# Recognizing a bacterial DUF2249 protein with a nanobody

A surface that mixes nonpolar and charged side chains poses two problems at once: a binder must cover the greasy groups while leaving each charge either in water or beside a suitable partner. The site considered here, on a bacterial DUF2249 domain-containing protein, spreads such a mixture across helices, strands and loops.

Target sequence: MNFQKPTGAIYDVRRLPSERKQSAVLSMFDGLRPSQTFTVVLDFDPDKLKRQFEAFFAGEHIWVCLKPGPPEWLIEIARPQSAR

Starting nanobody (VHH) sequence: EVQLLESGGGEVQPGGSLRLSCAASGFTLGSSFMSWYRQAPGKQREWVSTINRRGRTEYAESVKGRFTISRDNAKNTLYLQMSSLRAEDTAVYYCAKVVVTYDGYTGRGEIKDYWGQGTLVTVKP

Computed backbone of the complex, before any changes:
């Protein structure tokens, strides 16, 4: 057993075309079920992406910066357990 | 297999309207995060609009108030209703989907990017 078992997938968007990176992360979250989480590896300042999460998913997501950049950011994004 | 087929492009006068369609196969469009992009001659491809699985929509500032993204889940088809068209809207329009797969063995995901062939919209000067 690992020291800590990962609770979600790790997605590396650095190799995607720049215009697709934000859409990819938003799409991953859109399909996430309650209580699930994932981590993304970014090579850009996530401020604009964070604003997009507020636009699409206000009140539906948790955002945790695991490793601040530059040159890369690791962001954990979760859909909390909520009434459903 | 994921396939996207755009249609509905054509020539139109300034101030005119067009509705673009994107027929999807190989996946359920209504449970997907779907986007429109466009590429004008000599420019990089730019984001136009997105609809999420719950129906929330967002638009680029340059098209806000003039374009409407929508879908018909029974027909598995995405739409872009364009109105008040301007010469600067001339471009090839694409619908796009990101497919994310997860390898539970490695804990890593794979990301695939799917585009249609595009449909040309020409707004006469």
């Amino acid at each position: 057993m690992n020291f800590q078992k990962p609770t979600g997938a790790i997605y590396d968007v650095r190799r995607l075309p720049s215009e697709r990176k934000q859409s990819a992360v938003l799409s991953m979250f859109d399909g996430l079920r309650p209580s699930q989480t994932f981590t993304v590896v970014l090579d850009f300042d996530p401020d604009k992406l964070k604003r997009q999460f507020e636009a699409f998913f206000a009140g539906e997501h948790i955002w945790v910066c695991l490793k601040p950049g530059p040159p890369e950011w690791l962001i954990e994004i979760a859909r909390p357990q909520s009434a459903r | 297999e994921v396939q996207l087929l755009e249609s509905g492009g054509g020539e139109v006068q300034p101030g005119g309207s067009l509705r673009l369609s994107c027929a999807a196969s190989g996946f359920t469009l209504g449970s997907s995060f779907m986007s429109w992009y466009r590429q004008a001659p000599g420019k990089q491809r730019e984001w136009v609009s997105t609809i999420n699985r719950r129906g929330r929509t967002e638009y680029a500032e340059s098209v806000k108030g003039r374009f409407t993204i929508s879908r018909d889940n029974a027909k598995n088809t995405l739409y872009l209703q364009m109105s008040s068209l301007r010469a600067e809207d001339t471009a090839v329009y694409y619908c796009a989907k990101v497919v994310v797969t997860y390898d539970g063995y490695t804990g890593r995901g794979e990301i695939k990017d799917y585009w249609g062939q595009g449909t040309l919209v020409t707004v006469k000067p």

All structures and binding outcomes described here come from computation, not from measurement. Residues are numbered sequentially along each chain, without an antibody numbering scheme. Each mutant is made from the running best and compared with it. At the outset this is the starting nanobody, which has no reliable modelled position on the target.

## Isoleucine in place of Tyr102

The variant with isoleucine in place of Tyr102, in the binder's CDR3, is predicted to bind the target worse. The replacement trades an aromatic ring and its hydroxyl for a branched aliphatic group. Neither form can be placed reliably on the target, so no contact explains the loss.

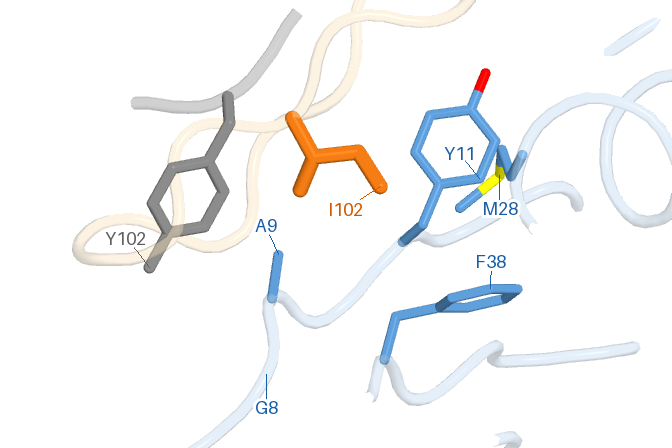
Isoleucine (orange, new) in place of binder Tyr102 (gray, old), with target Gly8, Ala9, Tyr11, Met28 and Phe38 in blue. In every panel, a dashed line is a polar contact in that particular model; the text goes by what most predictions agree on, which may be fewer bonds.

## Tyrosine in place of Arg54

If the binder acquires tyrosine in place of Arg54, the complex is expected to be less stable. CDR2 gives up a flexible cation for a neutral ring, but with the geometry unresolved in both forms, the role of the charge is uncertain. Arginine stays.

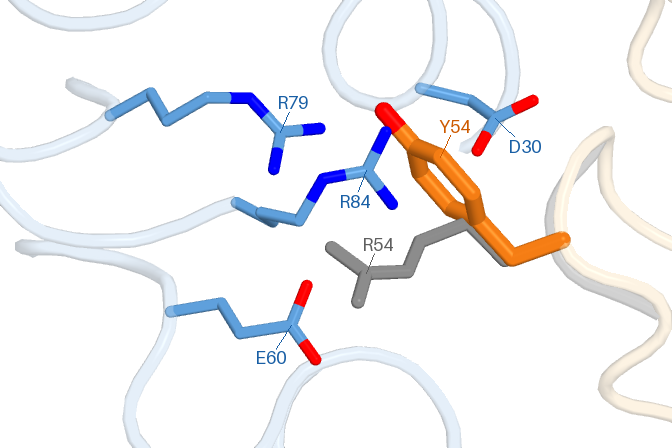
Tyrosine in place of binder Arg54, with target Asp30, Glu60, Arg79 and Arg84.

## Aspartate in place of Thr57, valine in place of Lys97 and alanine in place of Tyr102

The form of the binder with aspartate in place of Thr57 in CDR2, and valine in place of Lys97 and alanine in place of Tyr102 in CDR3, is predicted to grip the target less tightly. This mutant is more negative and lacks an aromatic ring. No dependable complex emerges, and the effects cannot be separated.

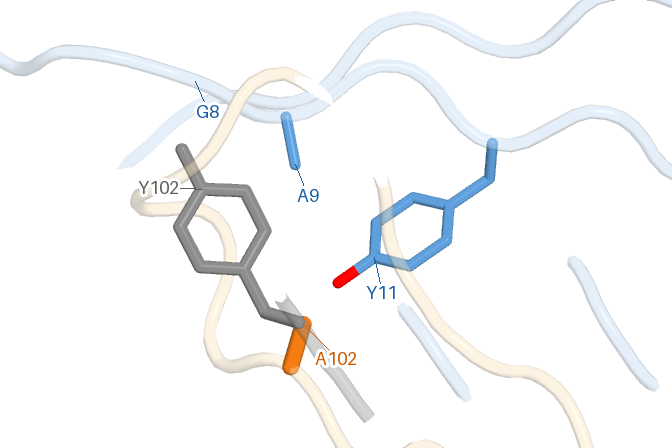
Alanine in place of binder Tyr102, with target Gly8, Ala9 and Tyr11.

## Tyrosine in place of Ser32

With tyrosine in place of the binder's Ser32, predicted affinity decreases relative to the running best. This CDR1 position may have little room for a ring, though the binding mode remains too uncertain to tell.

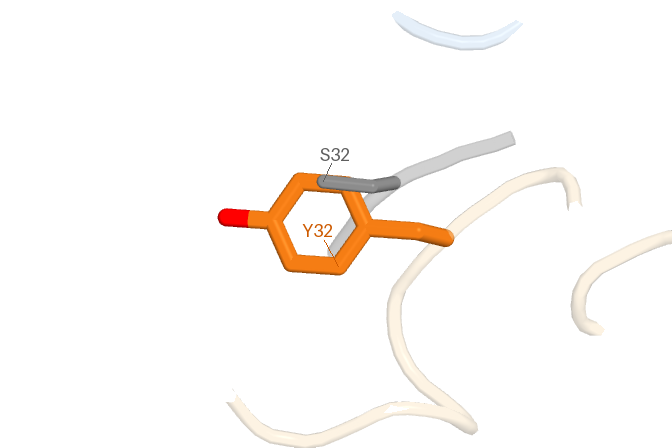
Tyrosine in place of binder Ser32, with no target residue near enough to be drawn.

## Histidine in place of Arg53, lysine in place of Arg108 and aspartate in place of Ile111

The variant with histidine in place of Arg53 in CDR2, and lysine in place of Arg108 and aspartate in place of Ile111 in CDR3, is computed to bind worse. Together these lower the binder's net charge and remove a hydrophobic side chain. There are no trustworthy contacts to suggest which replacement matters, and the starting nanobody remains the running best.

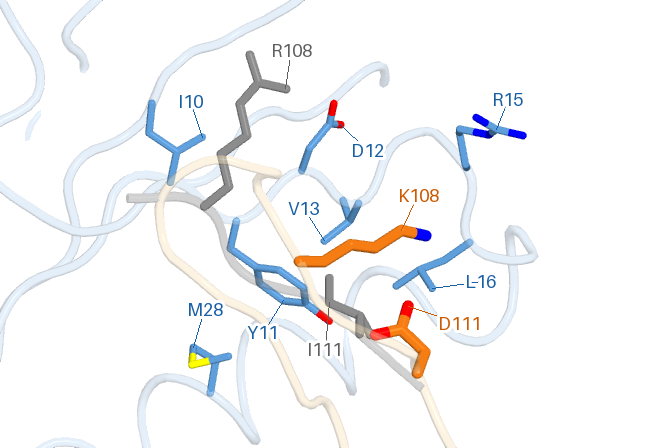
Aspartate in place of binder Ile111 and lysine in place of binder Arg108, with target Ile10, Tyr11, Val13, Leu16 and Met28.

## Serine in place of Asn52

If the binder acquires serine in place of Asn52, the complex is predicted to be more stable. A well-defined arrangement now appears, with this CDR2 serine resting against Phe56, a helical residue of the target. The shorter side chain plausibly fits beside the ring more easily than the strongly polar amide of asparagine. This mutant becomes the running best.

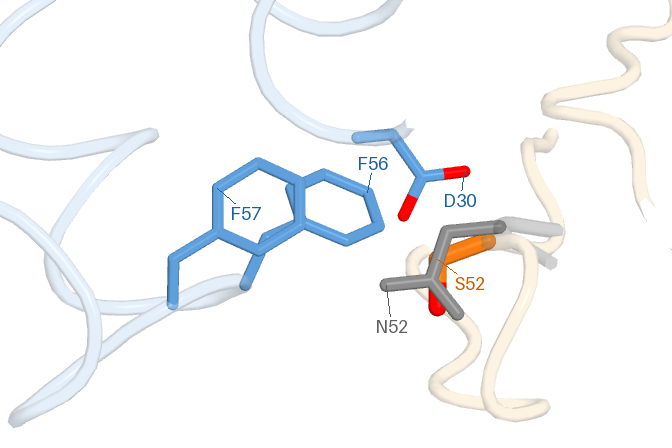
Serine in place of binder Asn52, with target Asp30, Phe56 and Phe57.

## Valine in place of Glu110

The form with valine in place of Glu110, in CDR3, is expected to grip the target less tightly. The glutamate only grazes target Tyr11, yet the mutant has no settled position on the target. So light a contact does not explain the result. Glutamate is retained.

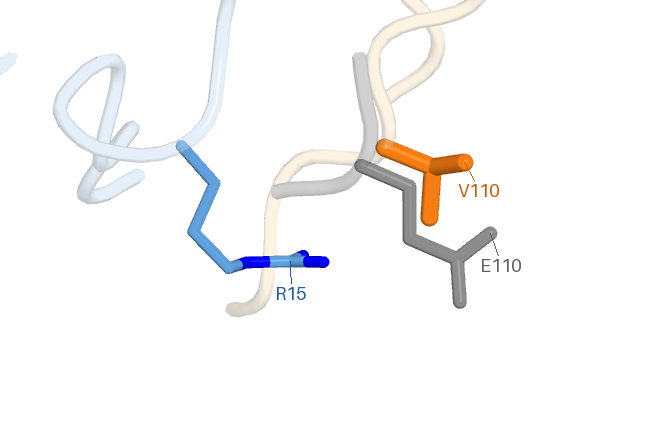
Valine in place of binder Glu110, with target Arg15.

## Tyrosine in place of Ile111

With tyrosine in place of Ile111 in CDR3, computed affinity stays about level with the running best. Isoleucine lies against a nonpolar patch formed by target Tyr11, Val13, Leu16 and Met28. Tyrosine keeps the contacts with Leu16 and Met28, but exchanges the others for packing on target Asp12 and a hydrogen bond to its backbone. Gains and losses appear to cancel, and isoleucine is carried forward.

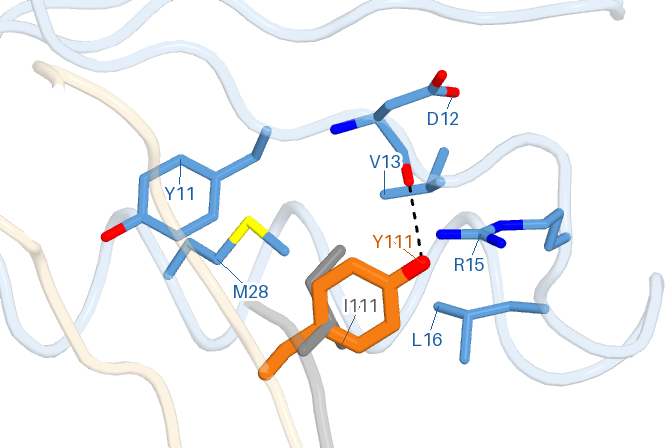
Tyrosine in place of binder Ile111, with target Tyr11, Asp12, Val13, Leu16 and Met28.

## Glycine in place of Asp113

The variant with glycine in place of Asp113 is predicted to bind far worse. In the running best, this CDR3 aspartate lies against target Arg20 and forms a salt bridge with it. Glycine has no side chain to do either, and the complex is no longer well defined. The missing ion pair is a likely cause, perhaps compounded by a looser backbone.

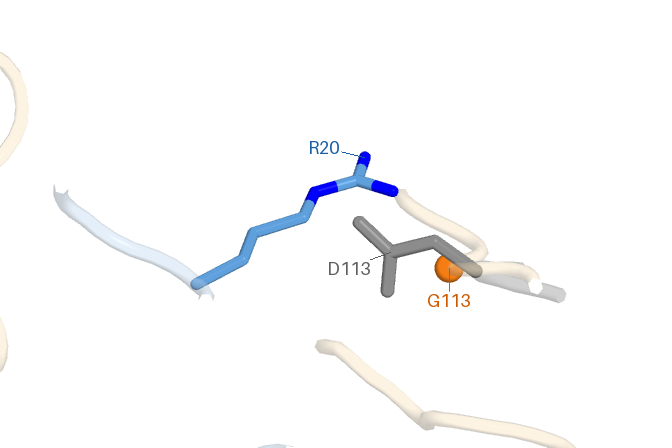
Glycine in place of binder Asp113, with target Arg20.

## Arginine in place of Ser52

If the binder takes arginine in place of Ser52, the modelled complex becomes less stable. Serine sits against target Phe56, whereas the arginine mutant finds no convincing placement. A long, charged side chain probably suits this aromatic surface poorly, being hard to accommodate and costly to strip of water.

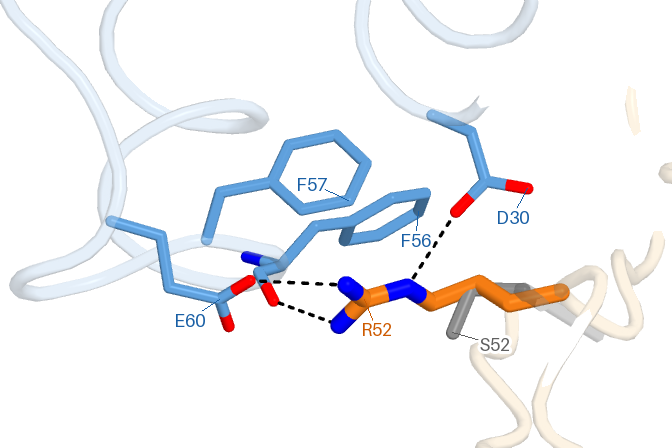
Arginine in place of binder Ser52, with target Asp30, Phe56, Phe57 and Glu60.

## Histidine in place of Ser52

The form of the binder with histidine in place of Ser52 is predicted to grip far less tightly. Although an imidazole can stack on phenylalanine, the arrangement that brings serine against target Phe56 gives way to an uncertain one. Taken with asparagine and arginine, this suggests a size limit, which a rigid ring may find especially hard to meet.

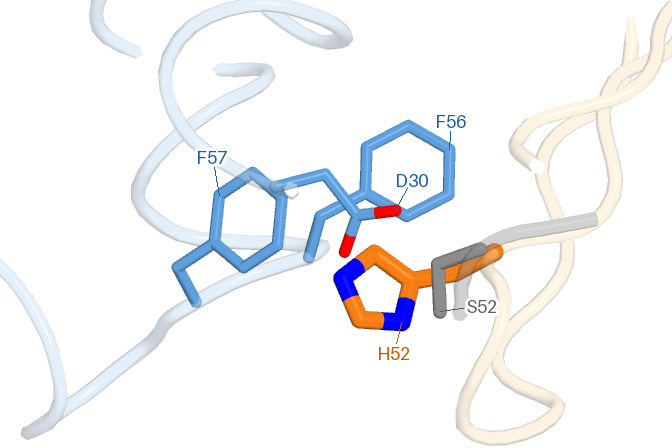
Histidine in place of binder Ser52, with target Asp30, Phe56 and Phe57.

## Glutamine in place of Asp113

With glutamine in place of the binder's Asp113, predicted affinity falls far below that of the running best. Glutamine can form hydrogen bonds but cannot reproduce the salt bridge to target Arg20, and the binding mode becomes indistinct. Since a polar amide and glycine both fare so poorly, the position appears to need the charge of aspartate, and possibly its short reach.

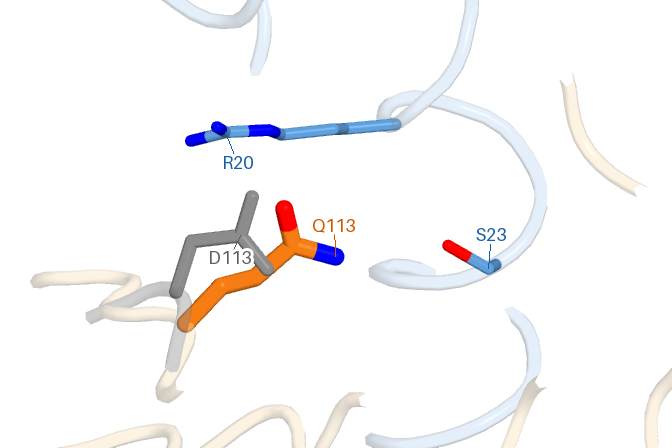
Glutamine in place of binder Asp113, with target Arg20 and Ser23.

## Glycine in place of Ala96

The variant with glycine in place of Ala96, at the base of CDR3, is computed to bind worse. Alanine makes only glancing contact with target Arg20, too little to explain why the mutant cannot be placed with confidence. Its methyl group may instead help to steady the loop.

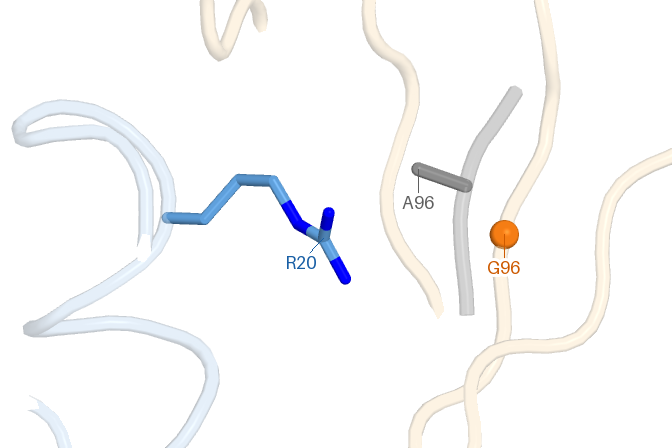
Glycine in place of binder Ala96, with target Arg20.

## Isoleucine in place of Phe33

If the binder acquires isoleucine in place of Phe33, the complex is expected to be much less stable. This CDR1 ring nestles among target Leu26, Ser27, Asp30, Phe56 and Phe57, all in helices, while the mutant has no dependable binding mode. Isoleucine is also hydrophobic, so the breadth and flatness of the ring probably matter. The running best still differs from the start only by serine at position 52.

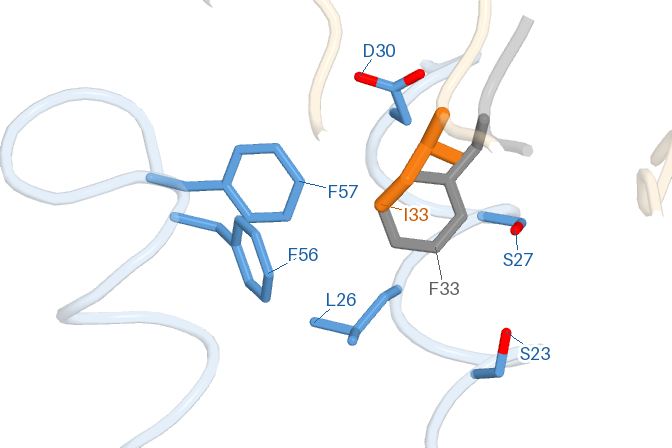
Isoleucine in place of binder Phe33, with target Leu26, Ser27, Asp30, Phe56 and Phe57.

## Threonine in place of Ser52

The form of the binder with threonine in place of Ser52 is predicted to grip far more tightly. Threonine keeps the contact with target Phe56 and also reaches target Phe57, while binder Phe33 gives up its contact with Phe56. The added methyl group seems to fill space beside the rings without the bulk of histidine or arginine, or the polar amide of asparagine. This mutant becomes the running best.

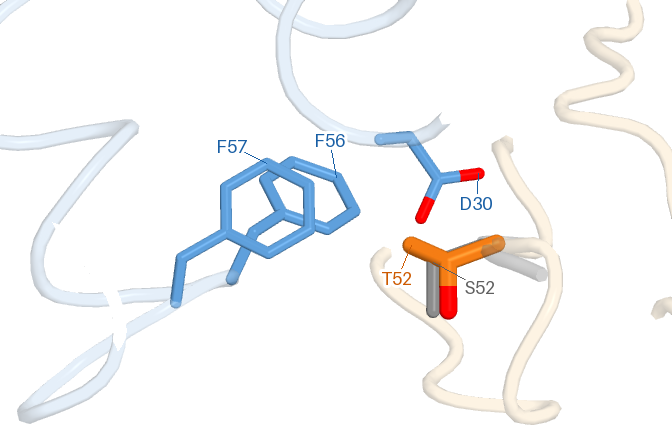
Threonine in place of binder Ser52, with target Asp30, Phe56 and Phe57.

## Glycine in place of Ser31, serine in place of Thr106 and tyrosine in place of Arg108

With glycine in place of Ser31 in CDR1, and serine in place of Thr106 and tyrosine in place of Arg108 in CDR3, predicted affinity increases over the running best. Binder positions 31 and 106 make no persistent target contact before or after. At position 108, arginine merely brushes Ile10 on a target strand, whereas tyrosine packs against it. A ring is a plausible partner for that aliphatic group, but no mutant isolates its effect. All three replacements are carried forward.

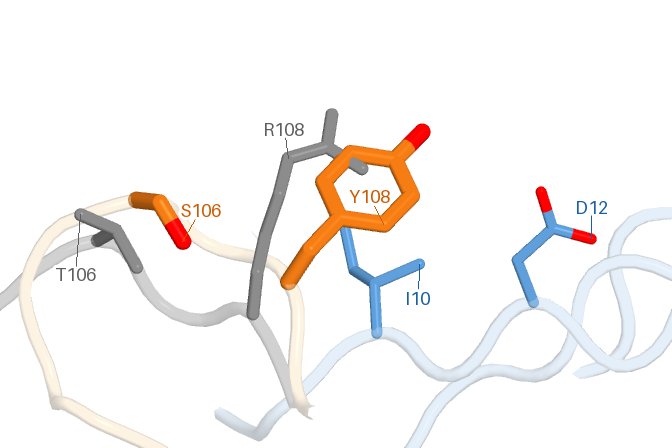
Tyrosine in place of binder Arg108 and serine in place of binder Thr106, with target Ile10 and Asp12.

## Leucine in place of Val98

The variant with leucine in place of Val98, in CDR3, is predicted to bind worse. Valine touches target Ala24, and leucine extends to target Arg20, Ser23 and Ser27 as well. Binder Tyr37 gains a hydrogen bond to target Ser23, and binder Glu58 meets target Ala55. However, packing is lost between binder Arg45 and target Glu19, and between binder Ile111 and target Val13. The longer side chain may act as a wedge, shifting the binder at the expense of its fit elsewhere.

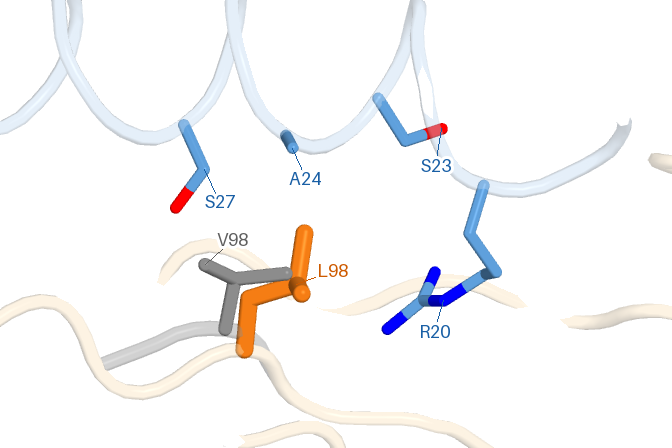
Leucine in place of binder Val98, with target Arg20, Ser23, Ala24 and Ser27.

## Phenylalanine in place of Val98

If the binder takes phenylalanine in place of Val98, the computed complex is less stable. The ring reaches the same target residues as leucine, and binder Tyr37 again bonds to target Ser23. Binder Arg45 loses its salt bridge to target Glu19, and binder Ile111 again parts from target Val13. Extra bulk against this helix seems to cost more elsewhere than it earns locally, and valine stays.

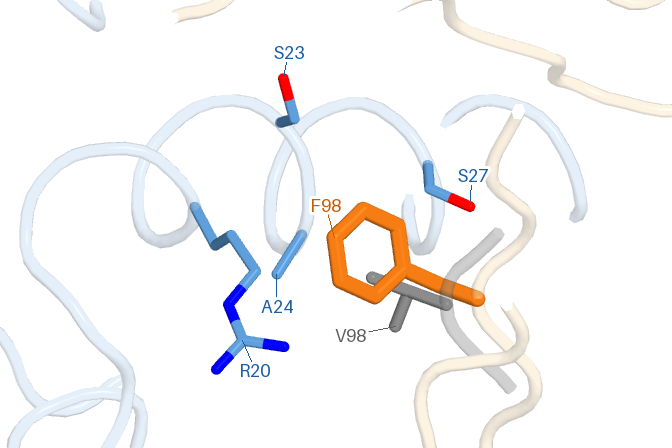
Phenylalanine in place of binder Val98, with target Arg20, Ser23, Ala24 and Ser27.

## Serine in place of Thr52, aspartate in place of Val98 and phenylalanine in place of Tyr108

The form of the binder with serine in place of Thr52, aspartate in place of Val98 and phenylalanine in place of Tyr108 is predicted to grip far less tightly. Serine retains target Phe56 but loses Phe57, while phenylalanine covers target Ile10 as tyrosine does. Aspartate forms a salt bridge with target Arg20 and hydrogen bonds to target Ser23 and the Ala24 backbone. It also lies against target Ala24 and Ser27, bonding to the latter through its own backbone.

These polar interactions may not repay the cost of removing a carboxylate from water. Yet the return to serine also undoes a large predicted gain, so the loss cannot be assigned to aspartate alone. None of these replacements is kept.

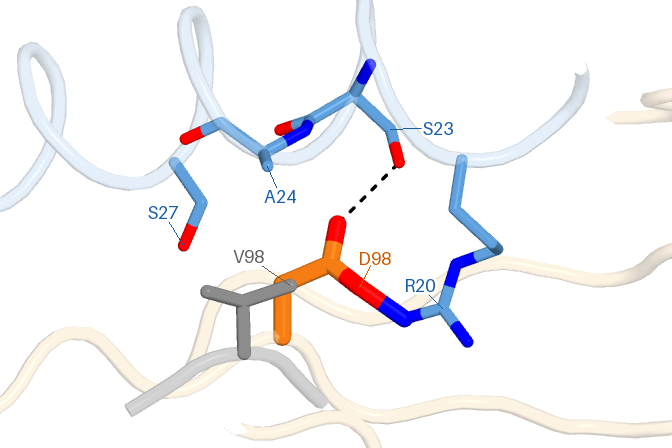
Aspartate in place of binder Val98, with target Arg20, Ser23, Ala24 and Ser27.

## The resulting nanobody

The best design overall has glycine in place of Ser31, threonine in place of Asn52, serine in place of Thr106 and tyrosine in place of Arg108. It is predicted to bind far better than the starting nanobody, through an interface modelled with confidence.

Final sequence: EVQLLESGGGEVQPGGSLRLSCAASGFTLGGSFMSWYRQAPGKQREWVSTITRRGRTEYAESVKGRFTISRDNAKNTLYLQMSSLRAEDTAVYYCAKVVVTYDGYSGYGEIKDYWGQGTLVTVKP

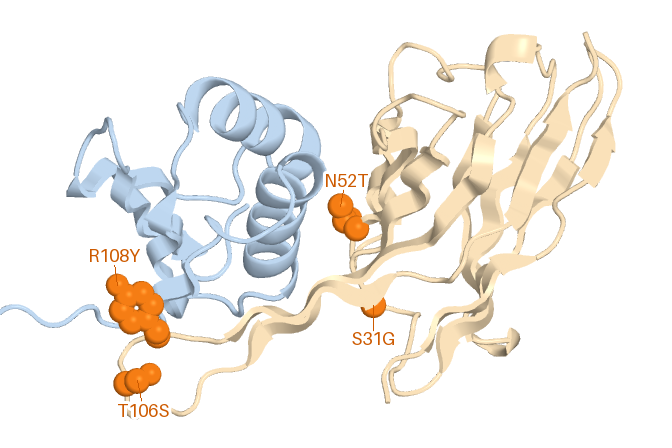
The whole final complex, with the target in pale blue, the binder in pale orange and the side chains that differ from the start as orange spheres.

## What this target wants from a binder

The predictions favor closely sized side chains against the target's helices. Binder position 33 prefers the ring of phenylalanine, which covers target Leu26, Ser27 and Asp30. Position 52 does best with small, branched threonine against target Phe56 and Phe57, and position 98 with compact valine against target Ala24.

They also favor complementary charge, most clearly binder Asp113 opposite target Arg20. The model further pairs binder Arg45 with target Glu19 and binder Arg54 with target Glu60, although Arg54 lies near the like charge of target Arg79. The binder's framework residues Tyr37 and Trp115 also pack on target Arg20, but no mutant tests them.

Along the target's strand and neighboring nonpolar patch, the favored CDR3 offers hydrophobic surface: Tyr102 on target Ala9, Tyr108 on target Ile10, and isoleucine, or about equally tyrosine, at position 111. Binder Gly107 and Gly109 add backbone hydrogen bonds to target Ile10.

The predictions argue against neutralizing binder position 113, exchanging the ring at 33 for a branched chain, exceeding the size of threonine at 52 or valine at 98, and assuming that lightly engaged residues such as binder Ala96 and Glu110 are free to change. On this surface, added contacts are a poor guide to predicted affinity unless the rest of the fit is preserved.